# Designing a minibinder against a bacterial C_GCAxxG_C_C family protein

The target is a C_GCAxxG_C_C family protein from bacteria.

Target sequence: MSNSNVDKIPKKEILLNEVYQLAFKYEQEHHCCSQCTVAALQEVFQIKSEELFSTSFALGGGLANTCGGTCGALAGGAMIISYFYGRRREEFFKGIPNKKANYLTKELYDRFIQEYGSSLCKDVQKKIFGCSFNFWDEKEKELFEASGGHIDKCPSVVAKTAQWTFKIIKEEMNKSKEKRKGYEDKQRTEN

Starting binder sequence: MTAKDYLKELKKAGESKKLIEIAEELYARYLKQNPGSDEEKERPFLEHLKEAVERYKKKEKKK

Backbone model:
Amino acid sequence: MSNSNVDKIPKKEILLNEVYQLAFKYEQEHHCCSQCTVAALQEVFQIKSEELFSTSFALGGGLANTCGGTCGALAGGAMIISYFYGRRREEFFKGIPNKKANYLTKELYDRFIQEYGSSLCKDVQKKIFGCSFNFWDEKEKELFEASGGHIDKCPSVVAKTAQWTFKIIKEEMNKSKEKRKGYEDKQRTEN
Amino acid sequence: MTAKDYLKELKKAGESKKLIEIAEELYARYLKQNPGSDEEKERPFLEHLKEAVERYKKKEKKK
């Protein structure tokens, strides 16, 4: 089973595996769930935006490491979906609603809830550790690390969320490609 | 087996002082955050506690 089996592996599945591995490794090594999720997705989508990367930082640790806000991985996924489908400045000033970004982000949210039971950082921690940690307390940070916080626990959350985000965006890109092809075919028959 | 029983077994087995401290602190945090917990409710936590202990043991062996 030589090159023909390699030719049968979809590029989408290869990139799904790559985004998982990148996000997992980045969280192990660099921490900050929101930034690691954004970074992995930027690489596989070839997004070159320092502003996107840096603005994800304070969303980490359930917003500024308080653990009381949205899981950083979910927030990072929402940032990438918004990069592709968010309301543009012209739409903002004209009061034009944007439903696609929220619809796709809700798909990510629903999948995240199915897996973790809550979008809140502290609740995700309770599910994967049995308790939550105050990241502003050095002793509790040591307990978090000892529990596998950056070995596999948070890296798994970041990696899965990055994959779900990639899949949602890629499927939407494919739908838009097929819709545009159908429109172009219709225009040719009318002309 | 309860988390208290497990902690006693760790001490009996002669595990390191640091490992025992970590396990006890995790259990204390669990109890503080889960008032009214009982043996049935703490079973998932016990699984997490055992995982944490095994990770720390591997860390100690790597010198």
């Amino acid at each position: 089973m030589s090159n023909s089996n390699v030719d049968k592996i979809p590029k989408k599945e290869i990139l799904l595996n790559e985004v998982y591995q990148l996000a997992f490794k980045y969280e192990q090594e660099h921490h900050c769930c929101s930034q690691c999720t954004v970074a992995a997705l930027q690489e596989v989508f070839q997004i070159k935006s320092e502003e996107l990367f840096s603005t994800s930082f304070a969303l980490g640790g359930g917003l500024a490491n308080t653990c009381g806000g949205t899981c950083g991985a979910l927030a990072g996924g929402a940032m990438i979906i918004s990069y592709f489908y968010g309301r543009r400045r012209e739409e903002f000033f004209k009061g034009i609603p944007n439903k696609k970004a929220n619809y796709l982000t809700k798909e990510l949210y629903d999948r995240f809830i199915q897996e973790y039971g809550s979008s809140l950082c502290k609740d995700v921690q309770k599910k994967i550790f049995g308790c939550s940690f105050n990241f502003w307390d050095e002793k509790e940070k040591e307990l978090f690390e000892a529990s596998g916080g950056h070995i596999d626990k948070c890296p798994s959350v970041v990696a899965k969320t990055a994959q779900w985000t990639f899949k949602i965006i890629k499927e939407e890109m494919n739908k838009s490609k097929e819709k545009r092809k159908g429109y172009e075919d219709k225009q040719r028959t009318e002309n | 087996m309860t988390a208290k029983d497990y902690l006693k077994e760790l001490k009996k087995a002669g595990e390191s002082k640091k490992l025992i401290e970590i396990a006890e602190e995790l259990y204390a945090r669990y109890l503080k955050q889960n008032p009214g917990s009982d043996e049935e409710k703490e079973r998932p936590f016990l699984e997490h506690l055992k995982e944490a202990v095994e990770r720390y043991k591997k860390k100690e062996k790597k010198k």

All structures and binding effects described here are computed predictions, not measurements.

## Design 1: Y30F

Y30, in the binder's helix 2, only grazes target G130 and C131. Replacing it with phenylalanine removes its hydroxyl and is predicted to be neutral, so the starting sequence remains the best design so far. The placement of F30 is too uncertain to interpret.

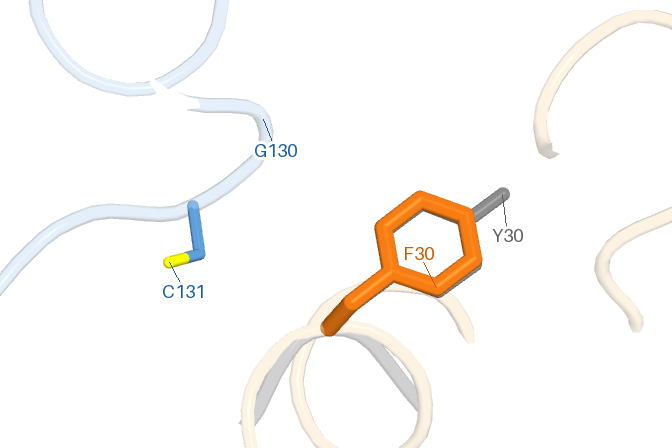
Y30F beside target G130 and C131, with the old side chain in gray, the new one in orange and target residues in blue. Only one of the repeated predictions is pictured each time, with dashes for its possible hydrogen bonds; the text goes by what most predictions agree on, which may be fewer bonds.

## Design 2: E54R

This replacement reverses the charge of binder E54, a helix 3 residue with no consistent target contact. Predicted binding is about the same, and E54 stays. The arginine cannot be placed reliably, so whether it finds a partner is unknown.

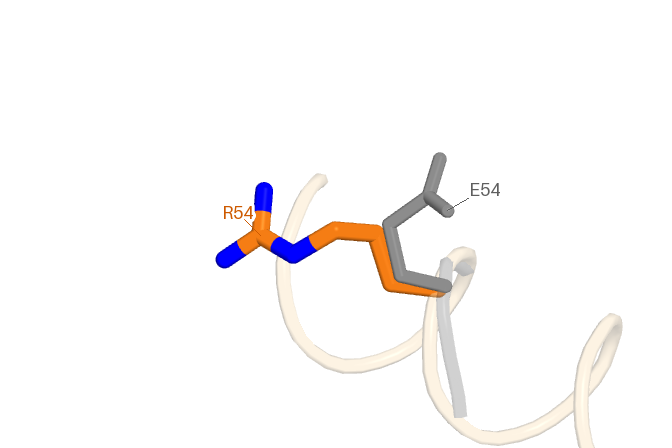
E54R, with no target residue close enough to draw.

## Design 3: K17P and E25R

Both positions are in helix 2, where K17 has no lasting target contact and E25 rests against target L143. The design is predicted to bind better and becomes the best design so far.

R25 keeps the L143 contact, forms a salt bridge with target E142 and hydrogen-bonds to the backbone of target K139. Binder K18 also pairs with E142 and binder L26 reaches L143, while binder I22 and R29 lose contact with target A146 and F133, respectively. Removing a negative charge near E142 plausibly helps, but the proline arrives at the same time, so neither replacement can take the credit alone.

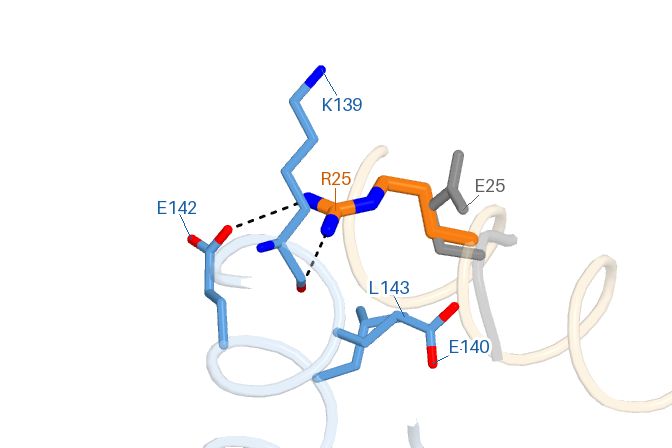
E25R with target K139, E140, E142 and L143.

## Design 4: R25G and R55L

Binder R25 contacts target K139, E142 and L143. In helix 3, R55 lies against target S147, G148 and I151, hydrogen-bonds to the S147 backbone and pairs with target D152, close to the target's positive K153. Replacing both arginines leaves predicted binding about level, and neither replacement is kept.

G25 only brushes L143, and L55 rests on I151. Binder I22 regains target A146, while binder E21 comes near the like-charged E142. The arginines' salt bridges may be dispensable, although opposing effects of the two replacements could also cancel.

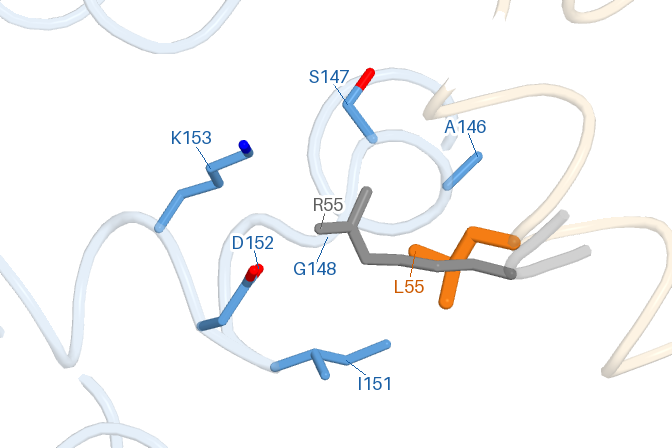
R55L with target A146, S147, G148, I151, D152 and K153.

## Design 5: R29Y

Binder R29, in helix 2, lies against target C131 and E140, forms a salt bridge with E140 and hydrogen-bonds to the backbone of target S132. With tyrosine here the predicted effect is negative, and the replacement is dropped. Y29 has no reliable modelled position, so it is only a guess that a rigid ring fits this space poorly.

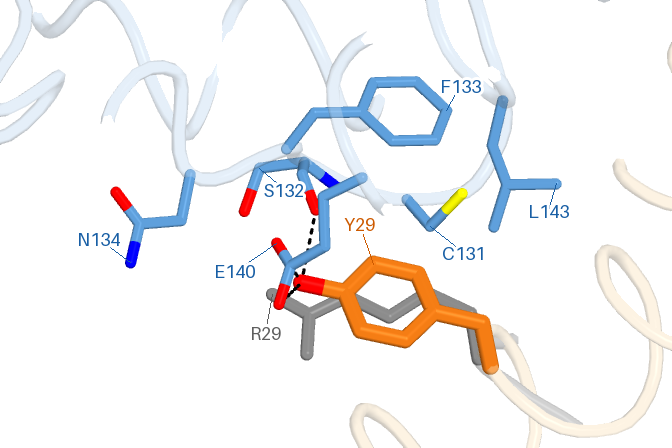
R29Y with target C131, S132, F133, N134, E140 and L143.

## Design 6: Y56L

Y56 sits in the binder's helix 3 without a consistent target contact. Leucine is predicted to strengthen binding and joins the best design so far. L56 only grazes target A146, which hardly explains the gain. The smaller side chain may let the helices settle more favorably.

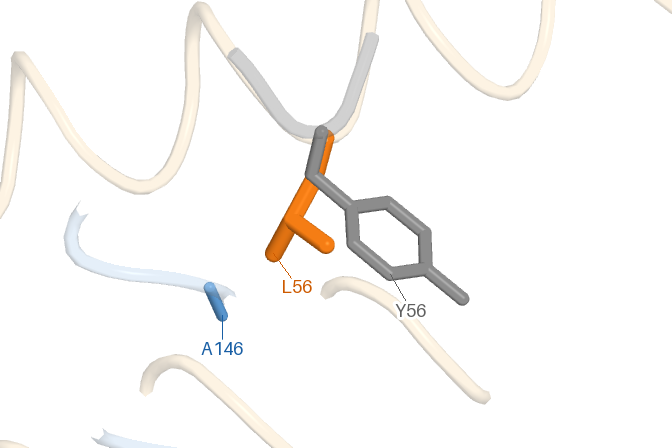
Y56L beside target A146.

## Design 7: L26T

Binder L26, in helix 2, nestles against the hydrophobic target residues F133 and L143. With threonine in its place, the modelled interface deteriorates sharply, so leucine stays. The position of T26 is uncertain, but a shorter, more polar side chain probably covers this patch less well.

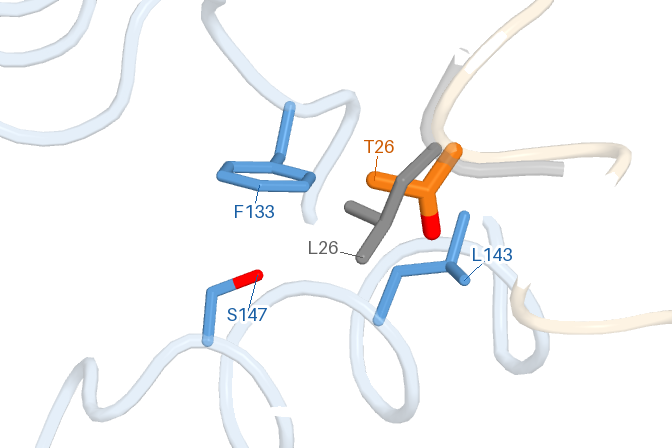
L26T with target F133, L143 and S147.

## Design 8: R29L

Leucine now replaces the binder arginine that touches target C131, bonds to the S132 backbone and pairs with E140. This design is predicted to bind far better and becomes the best design so far.

L29 gives up both polar interactions and lies against target C131, F133 and E140. Elsewhere, binder H48 gains target G130, binder E51 approaches the like-charged target D152, and binder Q33 loses its packing against C131 and S132. A compact hydrophobic side chain seems to suit the surface around F133 better than charged arginine or bulky tyrosine. Exposed salt bridges often contribute little, because water competes for both partners.

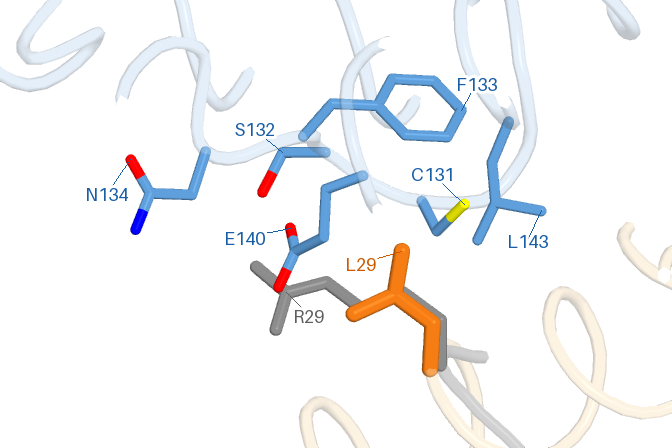
R29L with target C131, S132, F133, N134, E140 and L143.

## Design 9: Q33S

Binder Q33, in helix 2, hydrogen-bonds to target S132, including its backbone. Shortening it to serine is predicted to weaken binding, and glutamine is retained.

S33 still bonds to the S132 backbone, touches target C131 and uses its own backbone to bond to target K126. New polar contacts appear elsewhere, including binder K32 with target E140, but binder K18 and R25 both lose target E142. The shorter side chain may shift the binder at the expense of contacts farther along the helix.

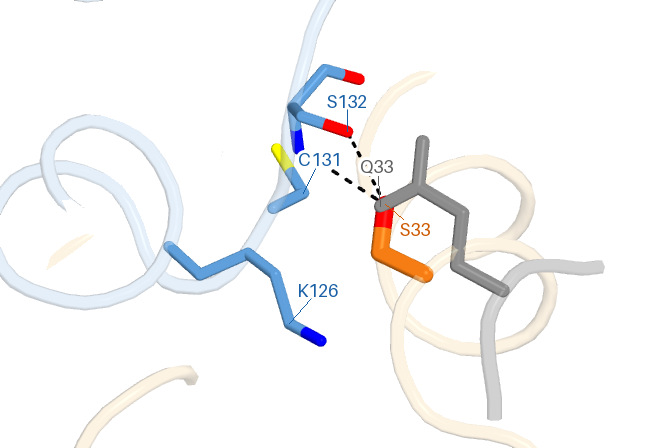
Q33S with target K126, C131 and S132.

## Design 10: A23L

A23, in the binder's helix 2, has no lasting target contact. Enlarging it to leucine is predicted to be strongly deleterious, so alanine stays. L23 finds no target partner either, and binder K18 loses its salt bridge with target E142. Direct contacts explain little here; the extra bulk may disturb the binder's own packing.

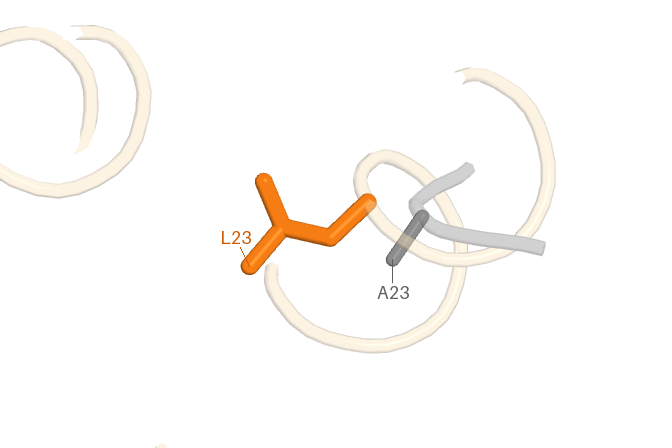
A23L, with no target residue near enough to show.

## Design 11: L26E

This replacement puts a charge where binder L26 meets target F133 and L143. The predicted effect is strongly negative, and the design is set aside. E26 keeps L143 and hydrogen-bonds to target S147, but loses F133. Together with the threonine result, this suggests that the position needs hydrophobic bulk, and that a hydrogen bond cannot repay the cost of partly burying a carboxylate.

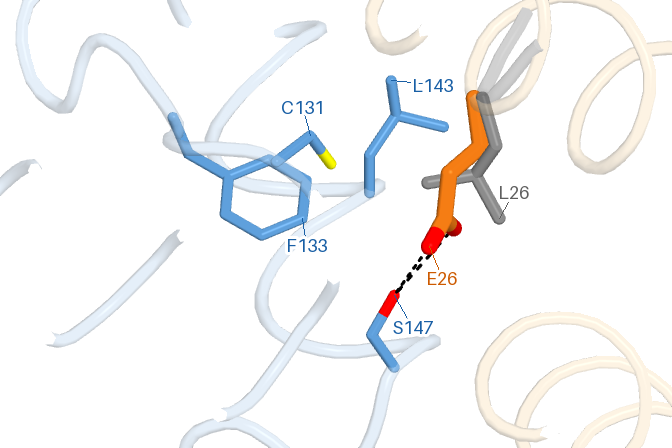
L26E with target C131, F133, L143 and S147.

## Design 12: R55D

Binder R55 contacts target S147 and G148 and pairs with target D152. With aspartate here, the design is predicted to bind far worse and is not kept.

D55 loses those interactions and places its negative charge near D152. Binder K18 and R25 also lose their salt bridges to target E142. Since leucine is tolerated here alongside R25G, repulsion is a likelier cause than the loss of arginine alone.

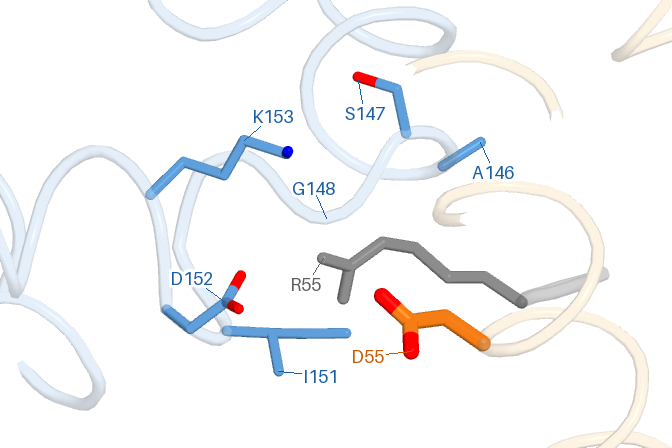
R55D with target A146, S147, G148, I151, D152 and K153.

## Design 13: A52T, R55K and K57R

All three positions are in helix 3. A52 skims target A146 and S147, R55 engages target S147, G148 and D152, and K57 has no regular partner. The modelled interface improves, and all three replacements enter the best design so far.

T52 sits against S147. K55 lets go of S147 but keeps G148 and the D152 salt bridge, still close to the target's positive K153, while R57 makes no consistent contact. Threonine may fill a small gap as lysine preserves the charge pairing, but their contributions cannot be separated from each other or from K57R.

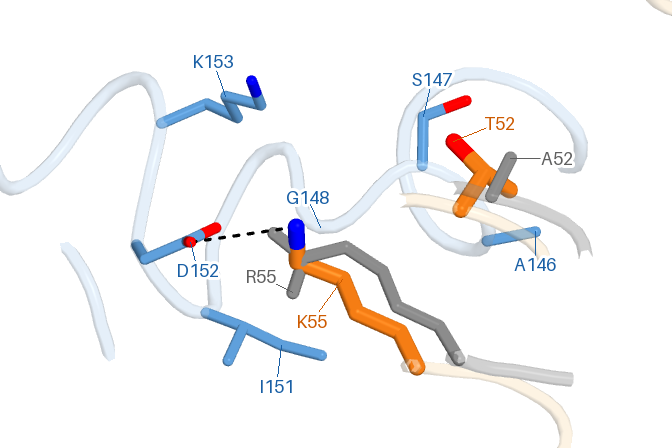
R55K and A52T with target A146, S147, G148, I151, D152 and K153.

## Design 14: D38S

D38 lies in a binder loop without a lasting target contact. Serine is predicted to be neutral and is not adopted. S38 does not engage the target either, which probably explains why losing the charge matters little.

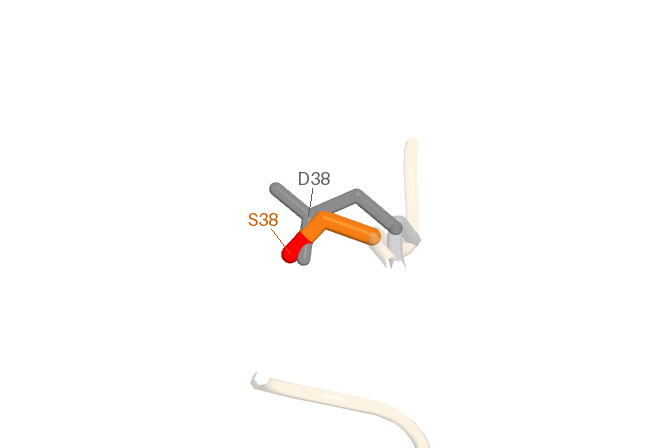
D38S, with no target residue close enough to draw.

## Design 15: S37P and E42D

Neither binder S37, in the loop, nor E42, in helix 3, consistently touches the target. Replacing them makes little difference to predicted binding, and the best design so far stands. P37 and D42 also lack target partners, suggesting that this region tolerates a stiffer loop together with a shorter acid.

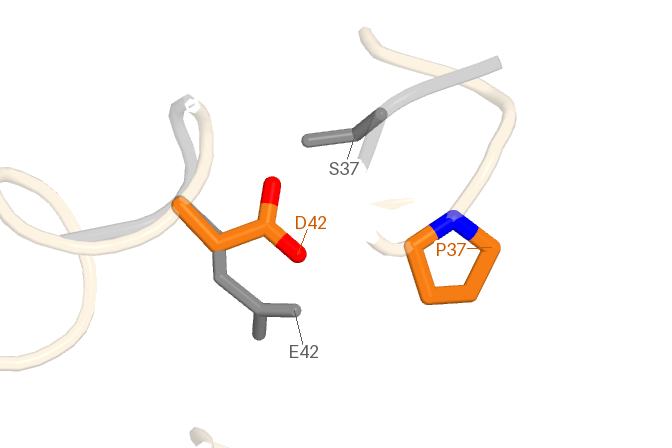
S37P and E42D, with the old binder laid onto the new pose and no target residue close enough to draw.

## Design 16: S37P, V53A and K61A

Here the loop proline comes with two alanine replacements in helix 3. None of the original residues has a regular target contact. The combination is predicted to weaken binding greatly and is discarded.

The new residues also lack target partners, yet binder H48 loses its hydrogen bonds to the backbone of target K127 and I128, and binder K18 loses target E142. Some packing is gained at target C131 and S147. Because S37P is tolerated alongside E42D, suspicion falls on the alanines. V53 may support the binder's core, but no design tests it alone.

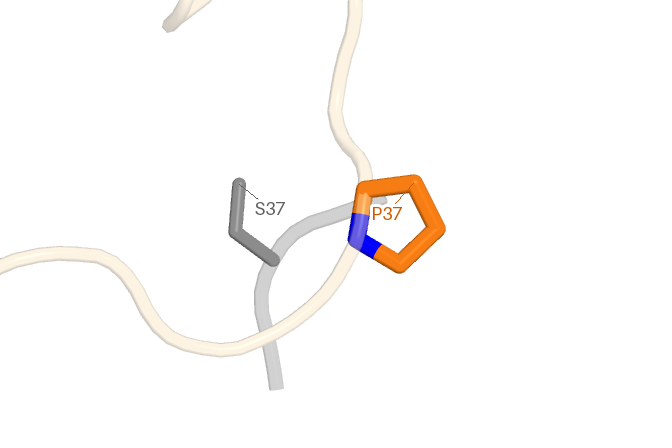
S37P, with no target residue near enough to show.

## Design 17: Q33N and T52N

Binder Q33 touches target S132 and bonds to its backbone, while binder T52 rests on target S147. With asparagine at both positions, the modelled interface deteriorates severely, and neither is kept.

N33 retains the backbone bond but loses the packing, and N52 trades packing for a bond to the S147 backbone. Binder I22 and L26 gain S147, but binder K18 loses target E142 and binder K55 loses target G148. As with Q33S, position 33 may need glutamine's reach, though either replacement could drive the loss.

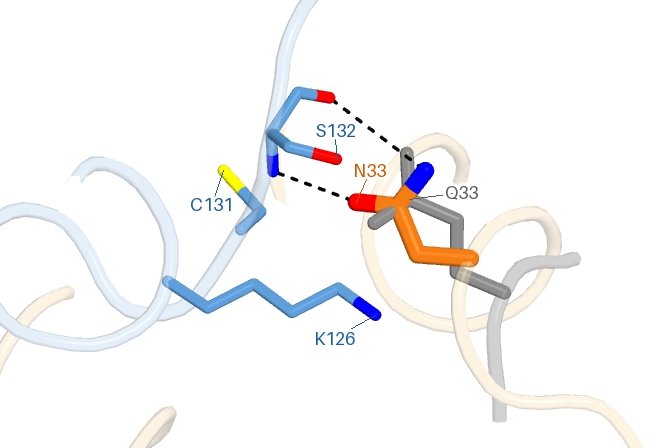
Q33N with target K126, C131 and S132.

## The final design

Design 13 is the overall best and is predicted to bind far better than the start, with a confidently modelled interface. It carries K17P, E25R, R29L, A52T, R55K, Y56L and K57R.

Final binder sequence: MTAKDYLKELKKAGESPKLIEIAERLYALYLKQNPGSDEEKERPFLEHLKETVEKLRKKEKKK

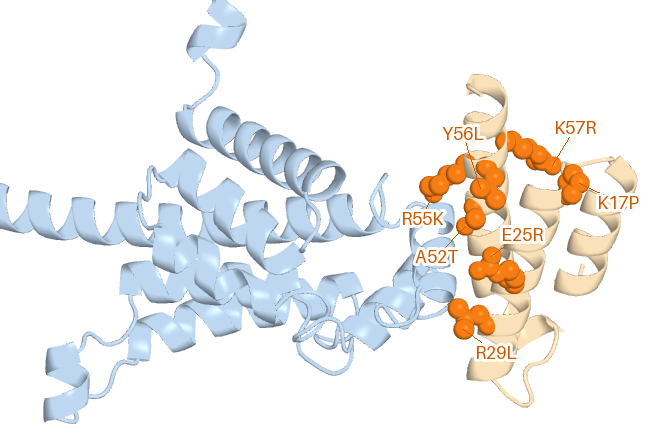
The whole final complex, with the target in pale blue, the binder in pale orange and side chains that differ from the start as orange spheres.

## What this target wants from a binder

The predictions favor a hydrophobic center on helix 2, with binder L26 against target F133 and L143, and binder L29 against target F133 and E140. These leucines have the clearest support from single replacements. Nearby, binder position 33 favors glutamine, which reaches target S132.

On helix 3, binder F45 touches target G130, and binder H48 lies along target I128 to G130 while bonding to the K127 and I128 backbone. Binder E51 pairs with target K153, and on helix 2 binder I22 meets target A146. None of these four is varied, so their best side chains are unknown. Binder T52 packs against target S147 as part of a favorable combination, and leucine is preferred to tyrosine at binder position 56.

Around this center, the predictions favor designs with binder K18 and R25 facing target E142 and binder K55 facing target D152, although uncharged residues at 25 and 55 are tolerated together. They argue against an acid at binder position 55, polar or charged residues at 26, tyrosine at 29 and shorter side chains at 33. Positions without target contacts also need care: enlarging A23, or trimming V53 and K61 alongside S37P, is predicted to weaken binding greatly.